Biochemist: The starting design is a 90-residue minibinder against an anti-sigma factor antagonist from Kiloniellaceae.

Target sequence: MEYDIGANGSGTVCHLSADLTFNDHEAFRAMLDDAVAQASGEIVLDLSKLEFIDSAGMGMLLVAQERSQSEGWSLAIDKPQGQVQKMLELAKLGQVVTIRS

Starting binder: SAADEAYELFKLFIKNAKKLAKIIDKLDKDDEEDVKEARKLEKKLLKLLEDSSEAIDKLDKDDDDKEELQELQQEIIKKHIKLFVKFVRQ

The predicted pose of the binder on its target:
Amino acid sequence: MEYDIGANGSGTVCHLSADLTFNDHEAFRAMLDDAVAQASGEIVLDLSKLEFIDSAGMGMLLVAQERSQSEGWSLAIDKPQGQVQKMLELAKLGQVVTIRS
Amino acid sequence: SAADEAYELFKLFIKNAKKLAKIIDKLDKDDEEDVKEARKLEKKLLKLLEDSSEAIDKLDKDDDDKEELQELQQEIIKKHIKLFVKFVRQ
Repeated sequence: MEYDIGANGSGTVCHLSADLTFNDHEAFRAMLDDAVAQASGEIVLDLSKLEFIDSAGMGMLLVAQERSQSEGWSLAIDKPQGQVQKMLELAKLGQVVTIRS
Repeated sequence: SAADEAYELFKLFIKNAKKLAKIIDKLDKDDEEDVKEARKLEKKLLKLLEDSSEAIDKLDKDDDDKEELQELQQEIIKKHIKLFVKFVRQ
């Protein structure tokens, strides 16, 4: 997994690329820590360049949602594509996490 | 049949998911070889899900098996993801 953090108006955006899989859990946690340290409003995960996600990656998104509720910020997932979109739909993650086109 | 194929793919999924659960339970104590095995099993499991989706898509929309298989697939993947929620919370 690769990422960069930027601003999106009043919030923080994490732009993810490559893959979000089993090996990426520590990097994903570090990414969220960096994003939370920069802002406390909305954190957006831009998945438009993410090419692949597995079950561990989806678990990380669910944990991120739980963390947002516990810590008082909000999470949104933007623009999943291809395989990533199909997996999120299959797992019905949109029922738990805000997913935007 | 496409329905029989999907049921067989679910059986294989469940069998391999149990193997992966045992590896994940010990993972923090093990070397890089267990990490490689876990990754191989997860990729195999995702392939089984893809193949089962293809088999289900071949069924007519009013086929009684299609709705049942779709519900089973969702249950299977939700249960499997919960394994990783516990792992990634650390």

How does it sit?

Structural biologist: All structures and outcomes here are computed, not measured. The binder has three helices. The second runs past the target's F52, D54 and S55, while the third lies across its G59, V63, L90 and A91. Side chains from all three gather around target F22.

Biochemist: Take D4K, I24L, V35I and F84A together. D4 has no lasting contact, I24 rests on target F22, V35 grazes it, and F84 lies against target F22, S55 and A56.

Structural biologist: The mutant is level with the start by the score and is not kept. A84 reaches only target S55 and L24 loosens on F22, but I35 now meets that ring, which may compensate.

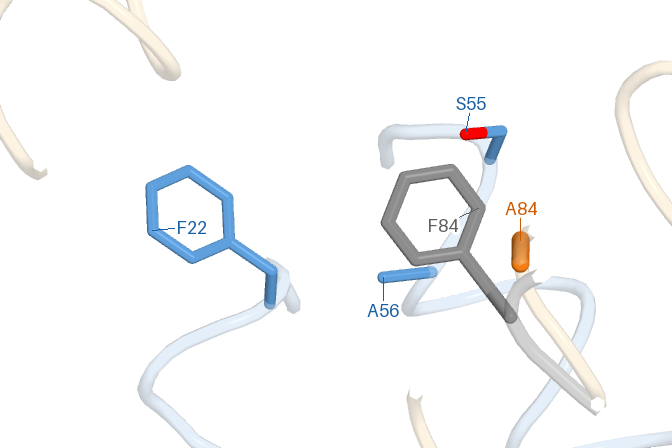
F84A beside target F22, S55 and A56, with the old side chain gray, the new one orange and target residues blue. In every panel, a dashed line is a polar contact in that particular model; a bond that most other predictions lack is treated as absent in the text.

Biochemist: What about E42D, L49V, H80E and V88T? E42 hydrogen-bonds to the side chain and backbone of target S55, and V88 nestles against target H25, M60 and V63. L49 and H80 make only glancing contact.

Structural biologist: By the score, this is far inferior. The shorter D42 loses the bond to the target's S55 side chain yet stays near its negative D54, and polar T88 hardly meets the surface valine covered. Either could be costly.

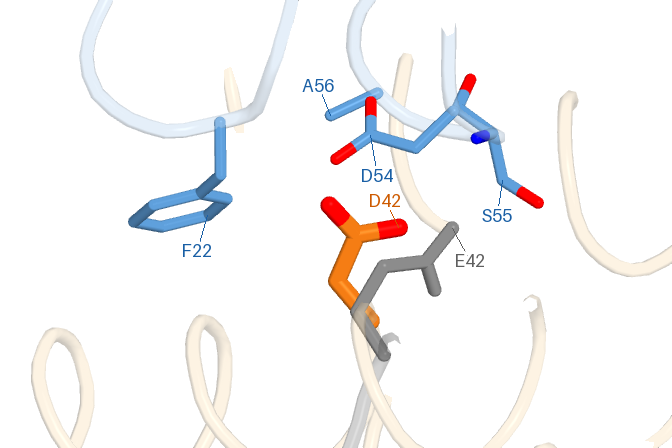
E42D with target F22, D54, S55 and A56.

Biochemist: And R39E alone? R39 leans on target N23.

Structural biologist: The score is essentially unchanged, so the parent sequence stays. E39 hydrogen-bonds to target N23. An amide can partner either residue, which may explain why reversing the charge matters so little.

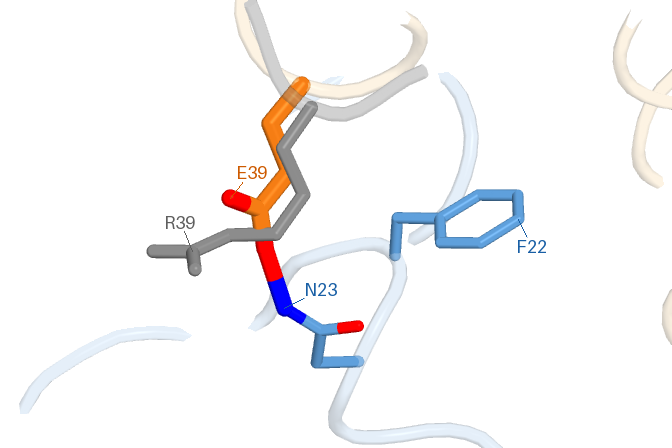
R39E near target F22 and N23.

Biochemist: On the third helix, Q74 lies against target K92. What does Q74L do?

Structural biologist: It is superior by the score and becomes the parent sequence. L74 keeps target K92 and adds A91. Leucine probably suits the alanine methyl and the hydrocarbon stem of the lysine better than an amide does.

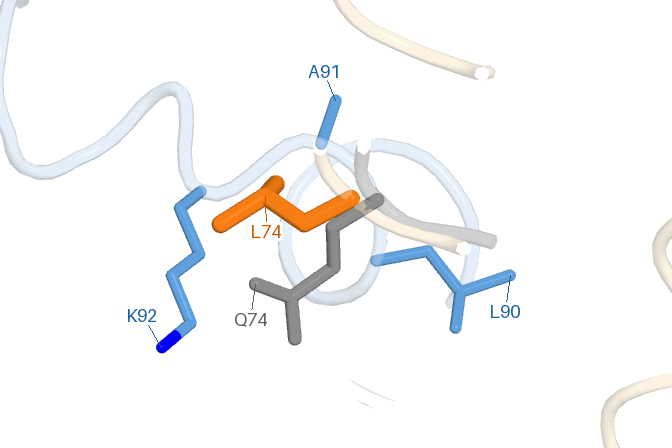
Q74L with target L90, A91 and K92.

Biochemist: Binder F87 rests on target F22. How does F87D fare?

Structural biologist: That mutant is far inferior by the score. D87 leaves target F22 and only brushes H25, while binder V85 slips off target G59 and L62. A new salt bridge from binder E50 to target K86 does not rescue it. Trading an aromatic ring for a charge likely breaks up the nonpolar cluster around F22.

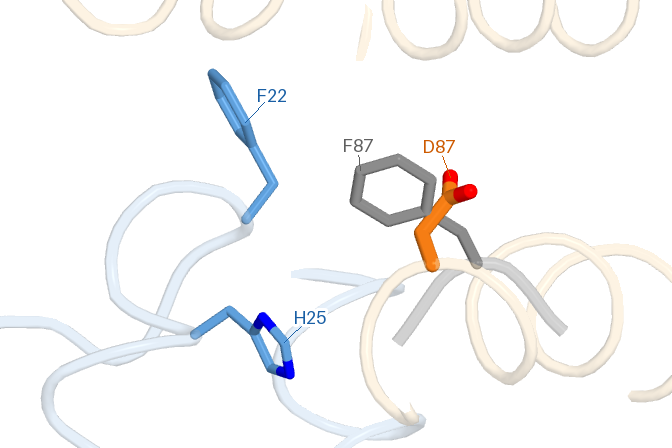
F87D beside target F22 and H25.

Biochemist: Consider L46M, where the leucine touches target F52, D54 and M87.

Structural biologist: The score rates it superior, and it is carried forward. M46 holds those contacts and adds target S55. Nearby, binder K43 meets target F52, L49 meets target M87, and E42 gains a hydrogen bond to the target's A56 backbone. Flexible, unbranched methionine may let this helix settle more snugly.

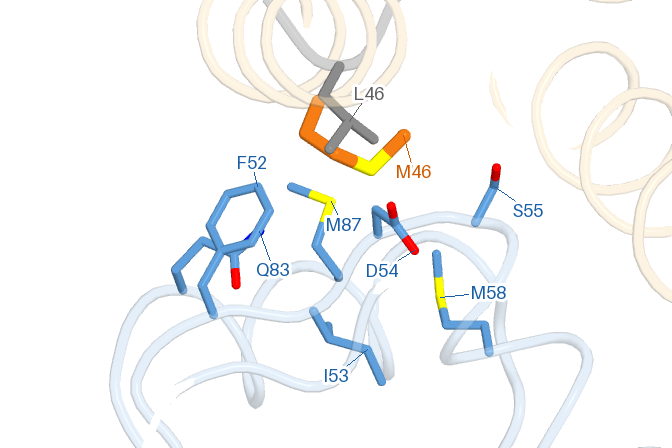
L46M among target F52, D54, S55, M87 and their neighbours.

Biochemist: What of V35H, E42N, L49I and I81M? V35 skims target N23, E42 bonds to target S55 and A56, L49 touches target M87, and I81 sits on target S55 and M58.

Structural biologist: Together they are far inferior by the score. N42 bonds to target D54 but gives up S55 and A56, and M81 shifts from S55 toward target L62 and L93. Losing the hold around S55 is a plausible cause, though no single replacement can be blamed.

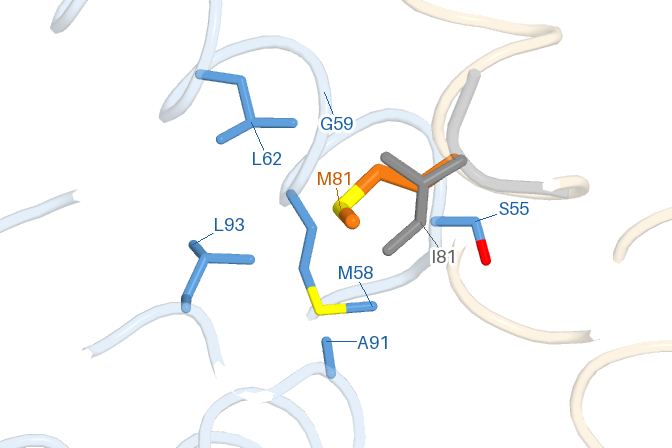
I81M with target S55, M58, L62 and L93.

Biochemist: How about V88I? The valine contacts target H25, M60 and V63, and its backbone bonds to target H25 and R29.

Structural biologist: It is neither superior nor inferior by the score, and is set aside. I88 adds target G59, but those backbone bonds are no longer seen. There seems to be room for the extra carbon without a net gain.

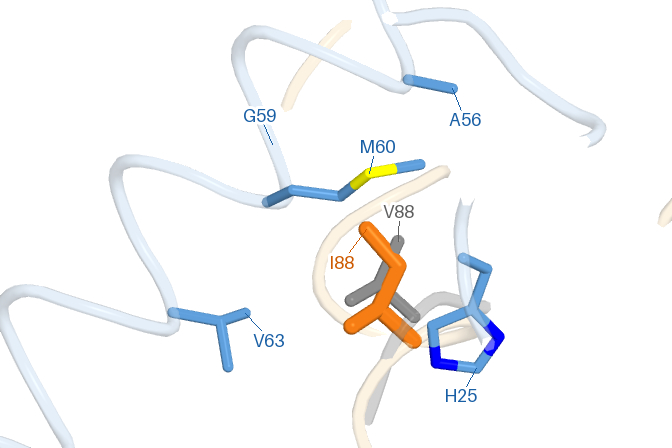
V88I against target H25, G59, M60 and V63.

Biochemist: Now V35L, L49Q and R89E. V35 is close to target N23, L49 touches target M87, and R89 forms a salt bridge with target E66.

Structural biologist: This mutant scores as inferior to the parent sequence. E89 faces target E66 with the same charge, Q49 moves from target M87 to L90, and binder S53 loses its bond to target K86. L35 does reach target F22, but the repulsion and lost contacts probably outweigh that.

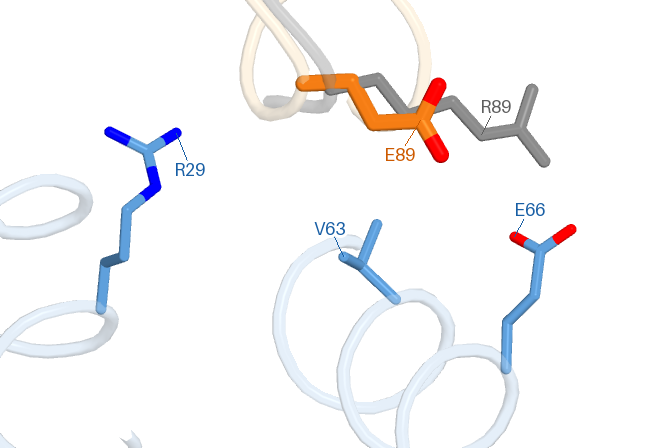
R89E near target R29, V63 and E66.

Biochemist: And V35T by itself, where valine just grazes target N23?

Structural biologist: The score hardly moves, and the parent sequence stands. T35 only skims target F22, so this position appears peripheral.

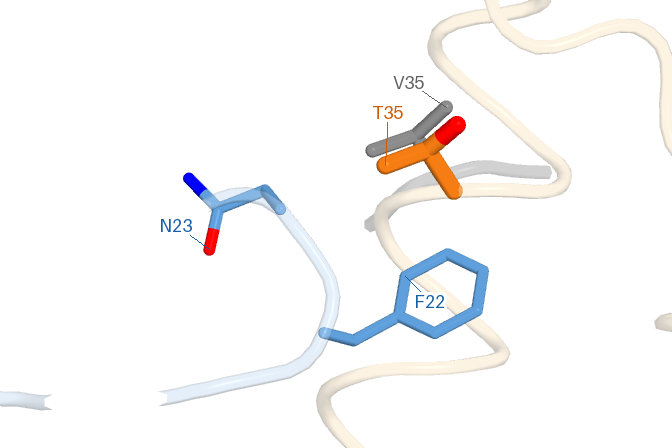
V35T beside target F22 and N23.

Biochemist: Take R39L, E71D, I77L and V85I. R39 touches target N23, E71 has no regular partner, I77 lies on target L90 and A91, and V85 on target G59 and L62.

Structural biologist: The combination is superior by the score, and all four enter the parent sequence. L39 adds target F22, L77 keeps the same partners, I85 touches only lightly, and D71 remains out of contact. More nonpolar cover on F22 is an appealing explanation, but it is not isolated.

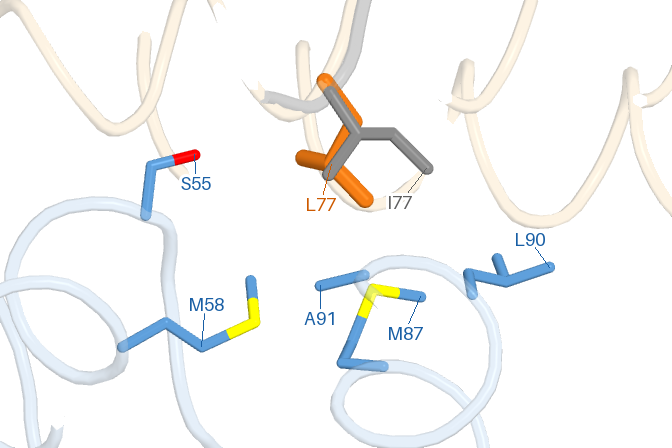
I77L with target M58, M87, L90 and A91.

Biochemist: What follows from I24F, M46Q and R89K? I24 touches target F22, M46 lies on target F52, D54 and M87, and R89 meets target V63 and pairs with E66.

Structural biologist: By the score, a far inferior mutant. F24 still meets target F22, although binder L27 loses it. K89 keeps the salt bridge without V63, and Q46 lets go of target M87. A polar amide is probably a poor substitute for methionine on that largely nonpolar patch.

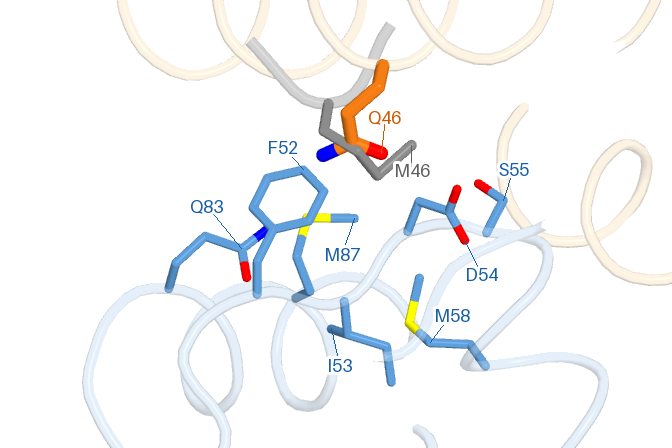
M46Q with target F52, D54, S55 and M87.

Biochemist: Then M46K, S53Y, L74Y and I81Q? Besides the M46 contacts, S53 bonds to target K86 and touches L90, L74 lies on target A91 and K92, and I81 on target S55 and M58.

Structural biologist: This is far inferior by the score, and the prediction finds no reliable placement for the binder, so new contacts cannot be read. Two nonpolar side chains turn charged or polar while two bulky rings arrive, which may disrupt too much of the interface.

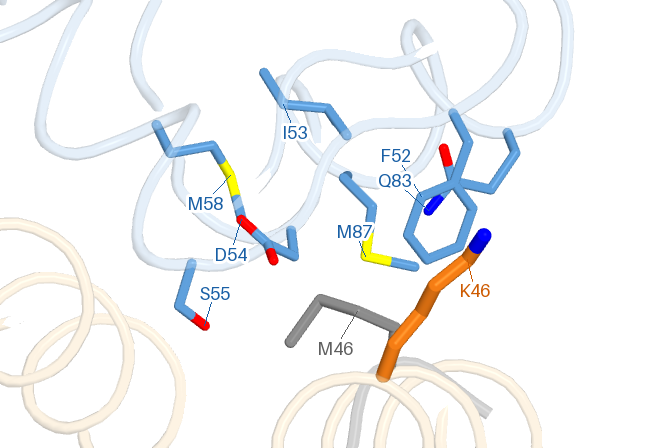
M46K, overlaid on the parent sequence's pose, near target F52, D54 and M87.

Biochemist: Suppose L39R, M46L, L74Q and I85V restore four starting residues. L39 touches target F22 and N23, M46 and L74 sit as before, and I85 brushes target G59, L62 and V63.

Structural biologist: The score places this far inferior to the parent sequence. R39 loses target F22 and Q74 loses A91. L46 keeps its own partners, but binder K43 and L49 lose target F52 and M87. That fits the earlier gains from the single replacements at 46 and 74.

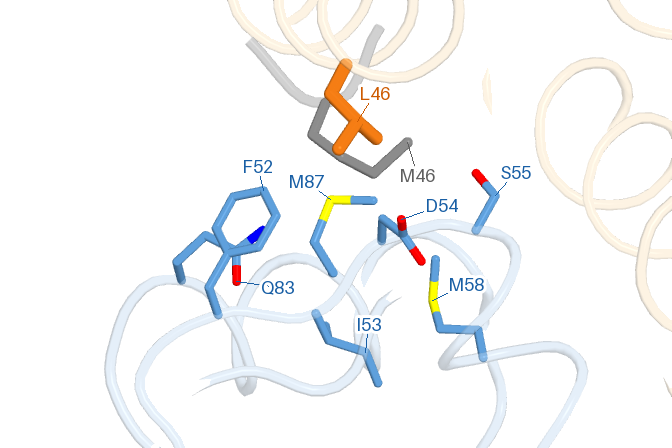
M46L among target F52, D54, S55 and M87.

Biochemist: What about M46D, L77R and I85T? M46 spans target F52, D54 and M87, L77 covers target L90 and A91, and I85 lightly meets the helix around target L62.

Structural biologist: They come out far inferior by the score. D46 bonds to target S55 but abandons F52 and M87 and brings its charge close to D54. R77 loses target A91, while T85 actually sits closer to the target. Charges on nonpolar patches are the likelier problem.

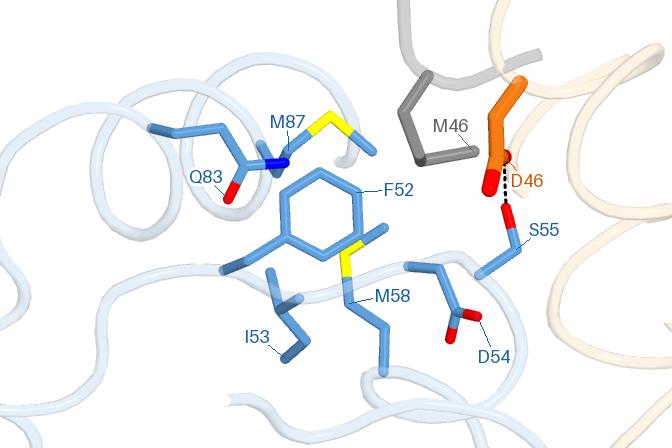
D46 from the M46D replacement, near target F52, D54, S55 and M87.

Biochemist: Consider A38I, K43R and V88I. A38 touches target F22, K43 rests on target F52, and V88 on target M60 and V63.

Structural biologist: This mutant is superior by the score and takes over as the parent sequence. I38 offers more side chain to target F22, R43 keeps F52 and adds a salt bridge to target D19, and I88 extends to target A56 and G59. V88I was neutral in an earlier background, so the other two may matter more, though that is unproven.

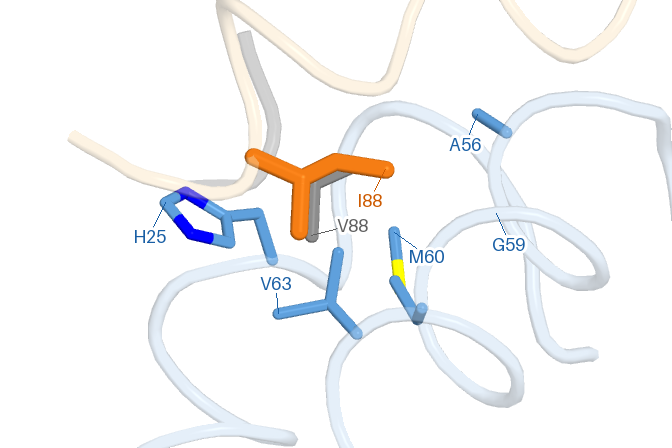
V88I with target A56, G59, M60 and V63.

Biochemist: And L49I alone, with the leucine against target M87?

Structural biologist: It ties with the parent sequence by the score and is not adopted. I49 touches the same methionine, so either isomer seems adequate.

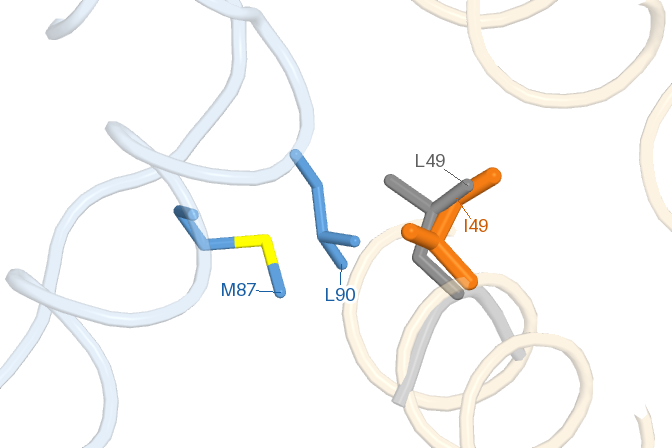
L49I beside target M87 and L90.

Biochemist: What if A2L and D30K accompany L49I? Neither A2 nor D30 holds the target, and L49 touches its M87.

Structural biologist: The score is about the same, leaving the parent sequence in place. L2 and K30 stay out of contact, and I49 keeps target M87. A salt bridge appears between binder D57 and target K86 without evident benefit.

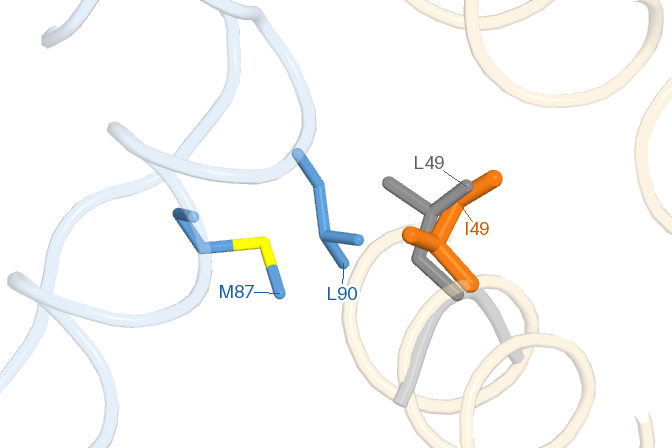
L49I with target M87 and L90.

Biochemist: Which design is best overall?

Structural biologist: The one carrying A38I, R39L, K43R, L46M, E71D, Q74L, I77L, V85I and V88I. It is far superior to the start by the score, and its interface is predicted with confidence.

Final binder: SAADEAYELFKLFIKNAKKLAKIIDKLDKDDEEDVKEILKLERKLMKLLEDSSEAIDKLDKDDDDKEELQDLQLEILKKHIKLFIKFIRQ

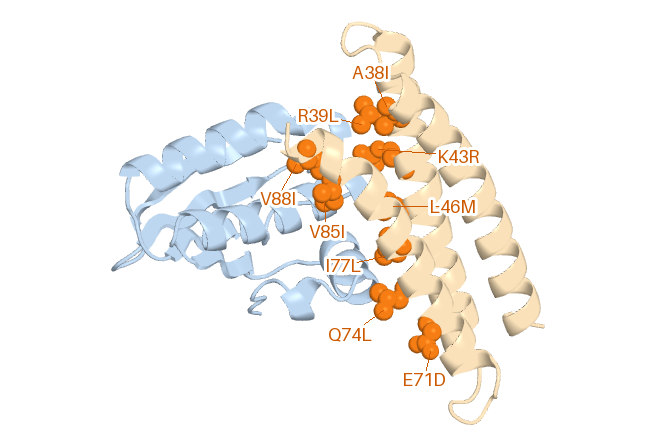
The whole final complex, with the target pale blue, the binder pale orange and side chains that differ from the start as orange spheres.

Biochemist: So what does this target want from a binder?

Structural biologist: The predictions favor a broad nonpolar face with a few polar anchors. Target F22 is surrounded by binder I24, L27, I38, L39, F84 and F87, where F87 looks important and F84 possibly dispensable. Methionine at binder 46, against target F52 and M87, and leucine at 74, against target A91 and K92, are the best-supported gains. Aliphatic side chains at binder 49, 77, 81, 85 and 88 cover the rest of the face.

The favored anchors are binder E42 on the backbone of target S55 and A56, R43 with target D19, S53 with target K86, and R89 with target E66. The predictions disfavor aspartate at binder 87. With less certainty, because the replacements came in groups, they also argue against polar or charged residues at 46, 77, 81 and 88, a shorter side chain at 42, and an acid at 89 facing target E66.